Shaping an antibody against a DUF3817 protein

An aspartate, set in a loop with a tryptophan beside it and several arginines nearby, marks the site studied here on a DUF3817 domain-containing protein from Actinomycetes. The binder is an antibody Fv, and each design is compared with the best so far, the current lead. All structures and outcomes are computed, and none comes from an experiment.

Target sequence: MNDPTLVARIFRVVAIAEAMSWTGLLVGMFVKWVLGTSEIGVQVFGPIHGALFVGYVLVTLWTARLFRWDLWTTAVGLLASIPPLTTIWFERHVARTGRLDADRVRQLAG

Starting antibody, with each chain numbered sequentially: VH: EVKLLESGPGLVQPSQTLSLTCTVSGFSLAFAPLSWVRQPPGKGLEWIAAINYDGDKDYNSALKSRLSINRDTSKSQVFLKMNSLQTEDTAIYFCTRSFDDYGMDYWGPGTMVTVSS VL: DIQMTQSPPSLSASLGDKVTITCQASQDIKERLAWYQQKPGKAPRQLIRYADELDLGTPSRFSGSGSGRDFSFSISNVASEDIASYYCLQTFLLYTFGAGTKLEIK

Predicted structure:
């Protein structure tokens, strides 16, 4: 069904993109509500963040199934989408602990 | 409170089939994998089989031809069968909740199996 | 299959010593290694996961380190309750235990 190398790469990209969209949304919120000068950042990054949030959730579930994550790891990954920038932490955590190792998944299968 | 309890025949003759049962409580087999580990008297630990929460099964390659692991999630039980027993299969058999991410966090007390004429 | 070579097979220490046990994997297993303590007549107890993370309830005098193929486990200030056998476990490709190290207090 899925190439583990590709799925791991998609997950890492989407986690980083989600965190970057959070940054853009936070900057836009600062400009809109603290400076009061423009709302364009919220108007642009709000929908982008929303789309990436949904994408991140779906990709996280896909990755968790393919890489055989335990339920706790999966729950932490899904919860990482809620605080700003925590998807970067989670991506680094699962990469560091060997939970995104495509070669391992292939060796388990073969 | 997570608990695992092994049960089995204790004494078995060579060439017979060993049947072990692990009864679990405090968690569902639908959400946690389970392994069997054995320890011959005075020797080290040897992993022998696992069943994952989705029903996938893994076996120690040296023993695979003699092993069968199954479960009944509704009864919270995991079953291990080992065919063609020999005296070197004498060991304490443990069941344990095993995660390939981080290890075996809860263990049963083990059941002694002696293979002797 | 992954082989785990654990050294030494036995250790004798005085109370308060620092002891070190090593495990070497036959291939790169990243950080997927756990350490277990087994007291005589008891089931093993997990002390360390991910090579260096203490499990809940593990005293801080226990420590682990390493990645890849070479791993070590240390007990600082050895106490009489630490008399046990210690095992490493790789969790990268299924499960393989090291041969074990018996710790005795002299």
């Amino acid at each position: 069904m899925n190439d583990p190398t590709l799925v791991a790469r998609i997950f890492r990209v989407v986690a980083i993109a989600e965190a970057m969209s959070w940054t853009g949304l936070l900057v836009g919120m600062f400009v809109k509500w603290v400076l009061g000068t423009s709302e364009i950042g919220v108007q642009v990054f709000g929908p982008i963040h929303g789309a990436l949030f949904v994408g991140y959730v779906l990709v996280t579930l896909w990755t968790a199934r393919l890489f055989r994550w335990d339920l706790w790891t999966t729950a932490v990954g899904l919860l990482a989408s809620i605080p700003p920038l925590t998807t970067i932490w989670f991506e680094r955590h699962v990469a560091r602990t060997g939970r995104l190792d495509a070669d391992r998944v292939r060796q388990l299968a073969g | 409170e997570v608990k695992l309890l092994e049960s089995g025949p204790g004494l078995v003759q060579p060439s017979q089939t060993l049947s072990l049962t692990c009864t679990v409580s405090g968690f569902s087999l639908a959400f946690a994998p389970l392994s069997w580990v054995r320890q011959p008297p005075g020797k080290g630990l040897e992993w022998i089989a696992a069943i994952n929460y989705d029903g996938d099964k893994d076996y120690n390659s040296a023993l695979k031809s003699r092993l069968s692991i199954n479960r009944d999630t509704s009864k919270s039980q995991v079953f291990l069968k080992m065919n063609s027993l020999q005296t070197e299969d004498t060991a304490i058999y443990f069941c344990t909740r095993s995660f390939d991410d981080y290890g075996m966090d809860y263990w049963g007390p083990g059941t002694m199996v002696t293979v002797s004429s | 299959d992954i082989q785990m070579t654990q050294s030494p097979p036995s250790l004798s220490a005085s109370l308060g010593d620092k002891v070190t046990i090593t495990c070497q994997a036959s291939q790169d297993i990243k950080e997927r290694l756990a350490w277990y303590q087994q007291k005589p007549g008891k089931a093993p107890r997990q002390l360390i996961r991910y090579a260096d993370e203490l499990d809940l309830g593990t005293p801080s005098r226990f420590s682990g380190s390493g990645s890849g193929r070479d791993f070590s486990f240390s007990i600082s200030n050895v106490a009489s309750e630490d008399i046990a056998s210690y095992y490493c476990l790789q969790t990268f490709l299924l499960y393989t235990f090291g041969a074990g190290t018996k710790l005795e207090i002299k």

At the outset, the heavy chain meets the target's Arg68, Asp70 and Leu71. The light chain lies along the target's loop at Gly98 and Arg99 and the helix bearing Arg104, Gln107 and Leu108, and the heavy chain's CDR-H3 reaches into both regions.

The antibody is first altered by heavy-chain Asp54→Gln, and its predicted grip tightens. The aspartate, in CDR-H2, has no stable contact, whereas glutamine lies against the target's Arg65 and hydrogen-bonds to it, probably thanks to its longer reach. Nearby, heavy-chain Asp56 gains a salt bridge to Arg65 and Tyr53 settles on the target's Asp70 and Leu71, although a few contacts elsewhere lapse. This design becomes the current lead.

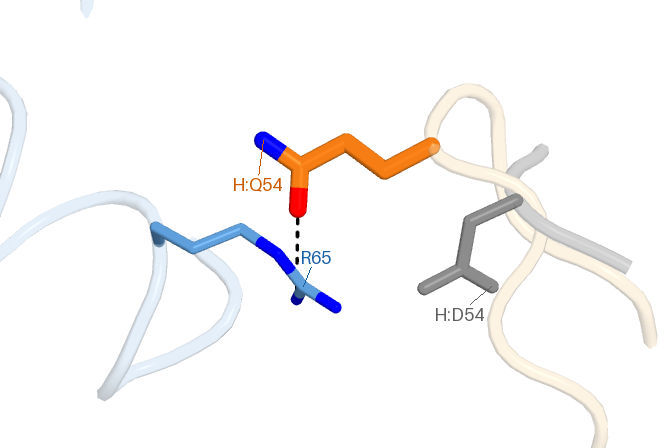
Heavy-chain Asp54→Gln beside Arg65, with the old side chain in gray, the new one in orange and the target in blue. Throughout, dashed lines are the polar contacts of just the one model drawn; only those that persist from model to model count as bonds in the text.

In the heavy-chain Gln54→His design, the modelled hold is essentially unchanged. Histidine still rests on the target's Arg65 but hydrogen-bonds to the backbone of Trp69 instead. One polar contact seems to replace another, and glutamine stays.

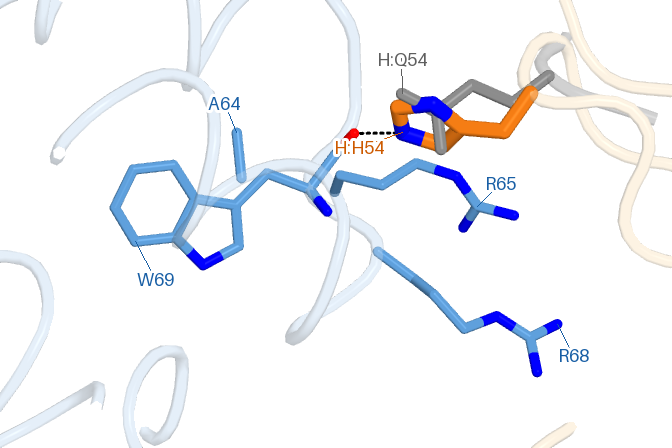
Heavy-chain Gln54→His with the target's Arg65, Arg68 and Trp69.

Heavy-chain Asn52→Asp + Tyr53→Phe + Asp56→Tyr, together with light-chain Leu93→Met, is predicted to be severely detrimental. No reliable pose emerges, so only the old contacts can be read. Asp56 forms salt bridges to the target's Arg65 and Arg68, which tyrosine cannot do. That loss is a plausible cause, though it cannot be separated from the other substitutions.

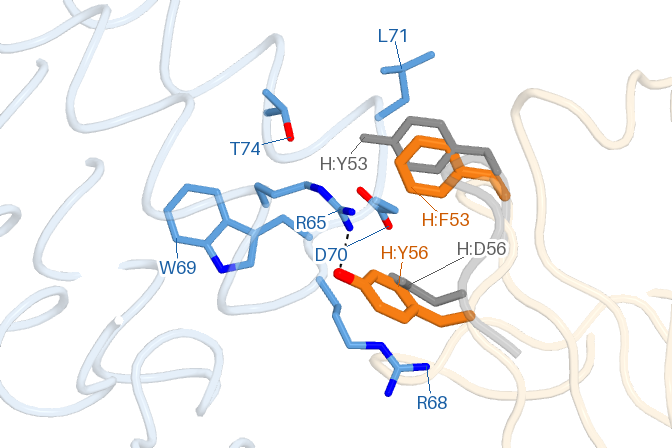
Heavy-chain Tyr53→Phe + Asp56→Tyr near the target's Arg65, Arg68, Asp70 and Leu71.

Next to the current lead, heavy-chain Tyr53→Phe alone is expected to bind about equally well. Both rings lie on the target's Asp70 and Leu71, so the hydroxyl appears dispensable, and this substitution is unlikely to explain the preceding collapse by itself. Tyrosine is retained.

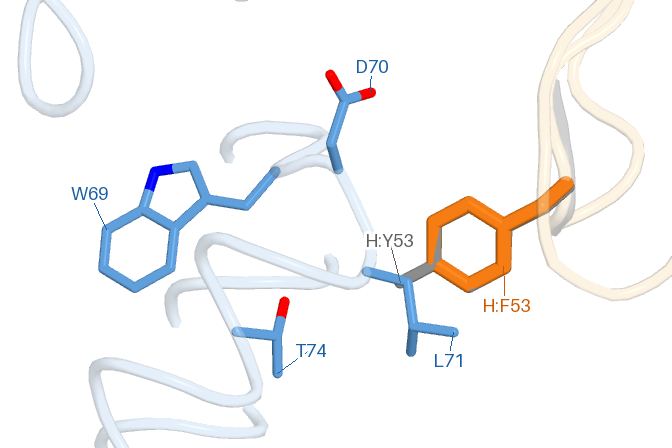
Heavy-chain Tyr53→Phe next to the target's Asp70 and Leu71.

The heavy chain is next altered by Asp56→Gln + Asp58→Trp + Phe99→Arg + Asp101→Leu, and the computed grip loosens drastically. The complex cannot be modelled with confidence. The three aspartates supply salt bridges to the target's Arg65, Arg68 and Arg99, while Phe99 only grazes its Asp70. Removing so much negative charge and adding an arginine probably suits this basic surface poorly.

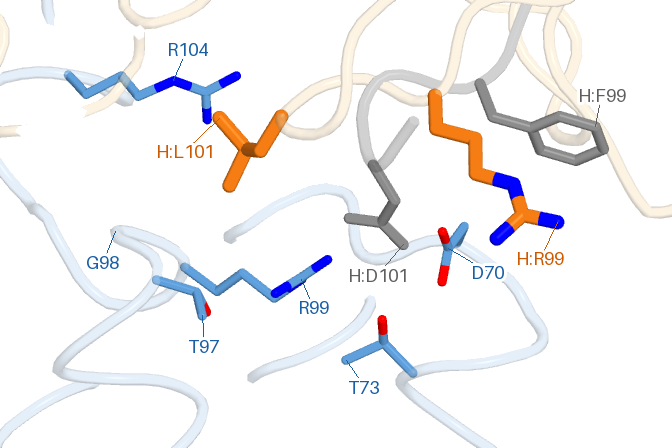
Heavy-chain Phe99→Arg + Asp101→Leu among the target's Asp70, Thr73 and Arg99.

With heavy-chain Phe31→Pro + Asn52→Glu + Asp58→Glu and light-chain Leu93→Phe, the predicted hold is far weaker. Again there is no dependable pose. Proline removes the ring covering the target's Leu71, glutamate lengthens the side chain paired with Arg68, and phenylalanine brings extra bulk to Gln107 and Leu108. Any of these could be responsible.

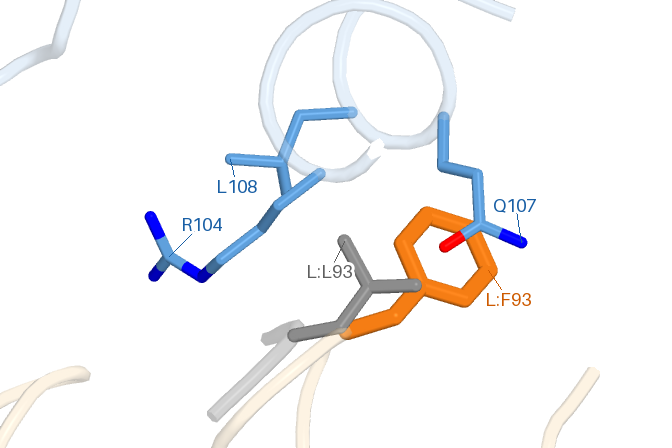
Light-chain Leu93→Phe near the target's Arg104, Gln107 and Leu108.

Heavy-chain Asn52→Trp + Gln54→Asp, combined with light-chain Arg32→Asn + Thr91→Asn, has little effect on predicted binding. Neither new heavy-chain residue holds a contact, and the links from positions 54 and 56 to the target's Arg65 disappear. In the light chain, Asn32 keeps the hydrogen bond to the target's Thr97 backbone without placing a positive charge near Arg99 and Arg104, and both new asparagines bond to Arg99. Gains and losses may cancel, and the lead stands.

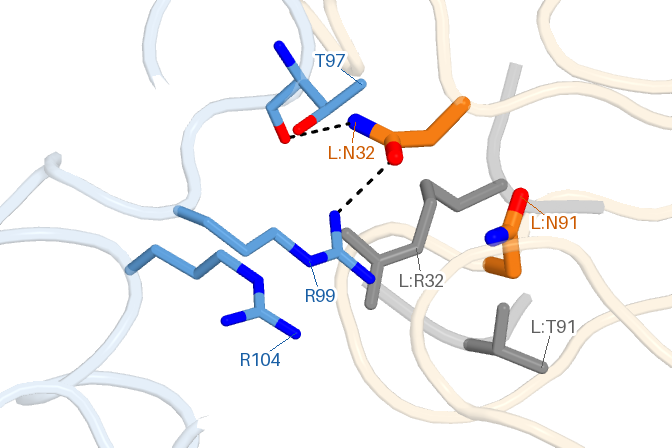
Light-chain Arg32→Asn + Thr91→Asn with the target's Thr97, Arg99 and Arg104.

Against the current lead, heavy-chain Tyr53→Gly + Asp56→Gly with light-chain Arg32→Pro + Phe92→Ile is modelled to bind much worse. The glycines give up the packing on the target's Asp70 and Leu71 and the salt bridges to Arg65 and Arg68. Proline touches the target's Thr97 without bonding to it, and isoleucine keeps the backbone bond to Arg104 but packs on Gly98 instead of Asp101 and Arg104. The antibody shifts position, perhaps because it loses support on both sides.

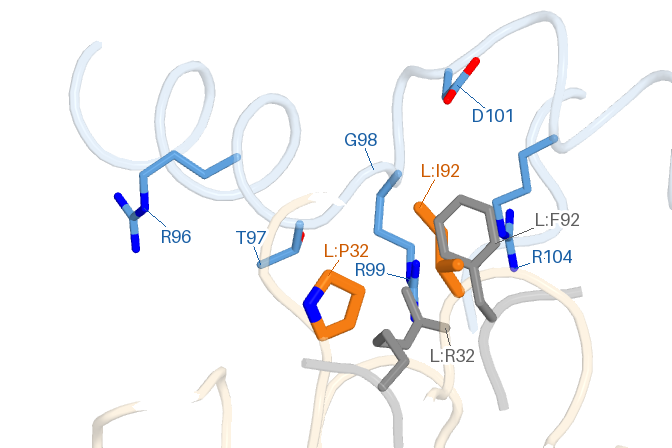
Light-chain Arg32→Pro + Phe92→Ile near the target's Thr97, Gly98, Asp101 and Arg104.

The single substitution light-chain Leu93→Asn loosens the predicted grip. Leucine, in CDR-L3, sits against the target's Gln107 and Leu108. Asparagine hydrogen-bonds to Gln107 and touches Arg104 but leaves Leu108, which suggests that nonpolar packing is worth more here than an added hydrogen bond.

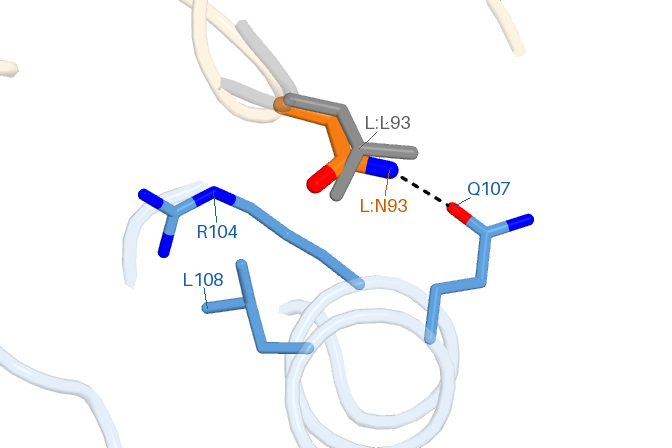
Light-chain Leu93→Asn beside the target's Arg104, Gln107 and Leu108.

In the design carrying heavy-chain Gln54→Asp + Ser98→Gly + Tyr102→Gly and light-chain Lys30→Leu, the computed hold is far weaker. No credible pose is found. Gln54's bond to the target's Arg65 and Lys30's contact with Gly98 are at stake, while Ser98 and Tyr102 have no lasting contacts to lose. Two glycines might make CDR-H3 too flexible, but the contacts do not settle the cause.

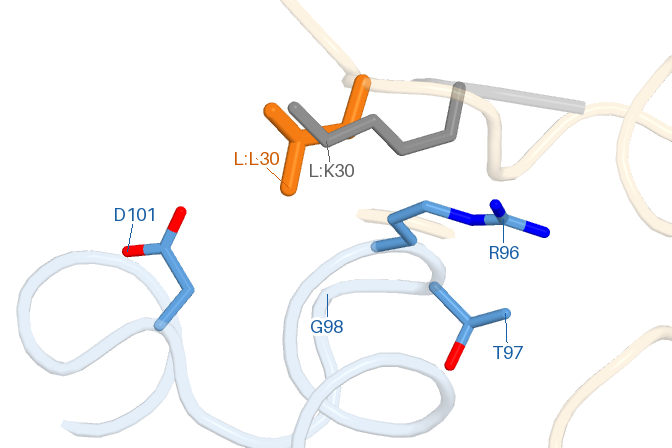
Light-chain Lys30→Leu near the target's Thr97, Gly98 and Asp101.

Heavy-chain Pro33→Glu + Asp101→Gln, with light-chain Lys30→Tyr + Arg32→Asn, is predicted to be beneficial. Where lysine touches only the target's Gly98, Tyr30 spreads across Thr97, Gly98 and Asp101 and hydrogen-bonds to that aspartate. Asn32 keeps the bond to the Thr97 backbone without arginine's charge clash. Heavy-chain Gln101 gives up a salt bridge to the target's Arg99 but escapes repulsion from Asp70, packing on Arg99 and bonding to the Thr97 backbone. Position 33 makes no steady contact either way. Broader packing and fewer like-charge encounters may explain the gain, and all four substitutions pass into the new lead.

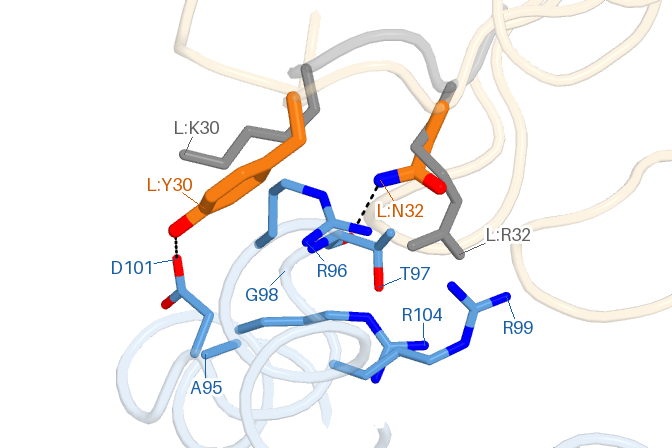
Light-chain Lys30→Tyr + Arg32→Asn along the target's Thr97, Gly98, Arg99 and Asp101.

Compared with this lead, heavy-chain Tyr53→Trp is expected to bind about as well. Tryptophan keeps the packing on the target's Asp70 and Leu71 and adds a hydrogen bond to the Trp69 backbone, to no clear advantage. The position seems content with any of the three aromatic rings, and the lead is unchanged.

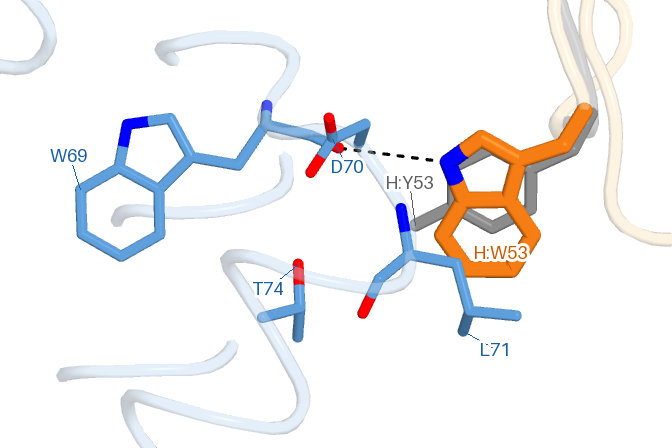
Heavy-chain Tyr53→Trp with the target's Trp69, Asp70 and Leu71.

The antibody is then altered by heavy-chain Phe99→Leu + Asp100→Tyr and light-chain Tyr30→Phe + Leu94→His, which loosens its modelled grip. Tyr100 trades a salt bridge to the target's Arg104 for packing on Asp70, while position 99 remains without a steady contact. Phe30, lacking a hydroxyl, loses the target's Asp101, and His94 only brushes the Leu108 that leucine packs against. The decline may be shared among these losses.

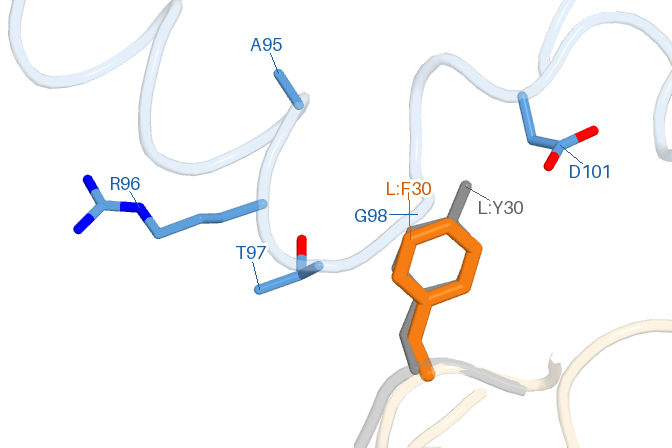
Light-chain Tyr30→Phe near the target's Thr97, Gly98 and Asp101.

In the light-chain Phe92→Trp design, the predicted hold is much the same. Tryptophan preserves the packing on the target's Gly98, Asp101 and Arg104 and the backbone bond to Arg104. It adds a hydrogen bond to the Gly98 backbone, and light-chain Gln27 gains one to the target's Gln107. Phenylalanine apparently covers this surface well enough, and it stays.

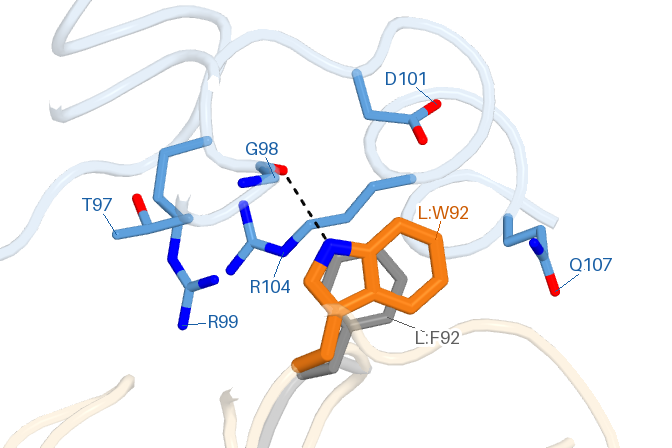
Light-chain Phe92→Trp against the target's Gly98, Asp101 and Arg104.

Heavy-chain Leu29→Ile + Ala32→Phe + Tyr53→Trp, with light-chain Thr91→Tyr, is computed to be beneficial. Phe32 in CDR-H1 reaches the target's Trp72, which alanine does not, and Trp53 again adds its bond to the Trp69 backbone. Ile29 has no stable contact, and Tyr91 just grazes the target's Arg99. Since Trp53 alone makes little difference, the new aromatic pairing is a likely contributor, though no design isolates it. All four substitutions are kept.

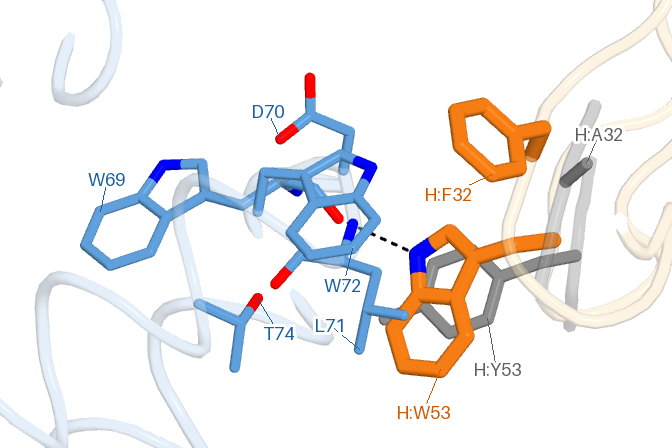
Heavy-chain Ala32→Phe + Tyr53→Trp near the target's Trp69, Asp70, Leu71 and Trp72.

This design is the best overall. It is predicted to bind far better than the starting antibody, with moderate confidence in the modelled interface.

Final antibody: VH: EVKLLESGPGLVQPSQTLSLTCTVSGFSIAFFELSWVRQPPGKGLEWIAAINWQGDKDYNSALKSRLSINRDTSKSQVFLKMNSLQTEDTAIYFCTRSFDQYGMDYWGPGTMVTVSS VL: DIQMTQSPPSLSASLGDKVTITCQASQDIYENLAWYQQKPGKAPRQLIRYADELDLGTPSRFSGSGSGRDFSFSISNVASEDIASYYCLQYFLLYTFGAGTKLEIK

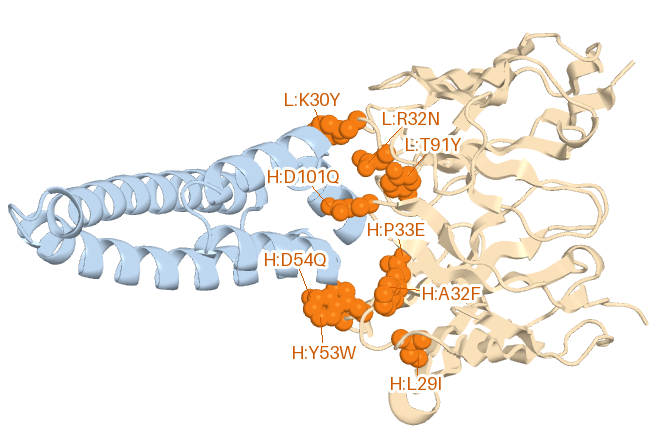
The final complex, with the target in pale blue, the antibody in pale orange and side chains that differ from the start as orange spheres.

Around the target's Asp70, Leu71 and Trp72, the predictions favor aromatic side chains, supplied by heavy-chain positions 31, 32, 53 and 99. For Arg65 and Arg68 they favor aspartates at heavy-chain 56 and 58, with glutamine or histidine at 54. Along the target's Thr97 to Arg104, they favor tyrosine at light-chain 30, a neutral amide at 32 and an aromatic ring at 92, joined by heavy-chain Asp100, which pairs with Arg99 despite lying near Asp70, and a neutral Gln101. The target's Leu108 is best met by leucines at light-chain 93 and 94.

The clearest single substitution to avoid is a polar asparagine at light-chain 93. On the less direct evidence of combined substitutions, the predictions also discourage stripping CDR-H2 of its aspartates, introducing glycine or proline in the binding loops, and placing positive charge beside the target's arginines. An extra hydrogen bond from a ring that already packs well is expected to add little.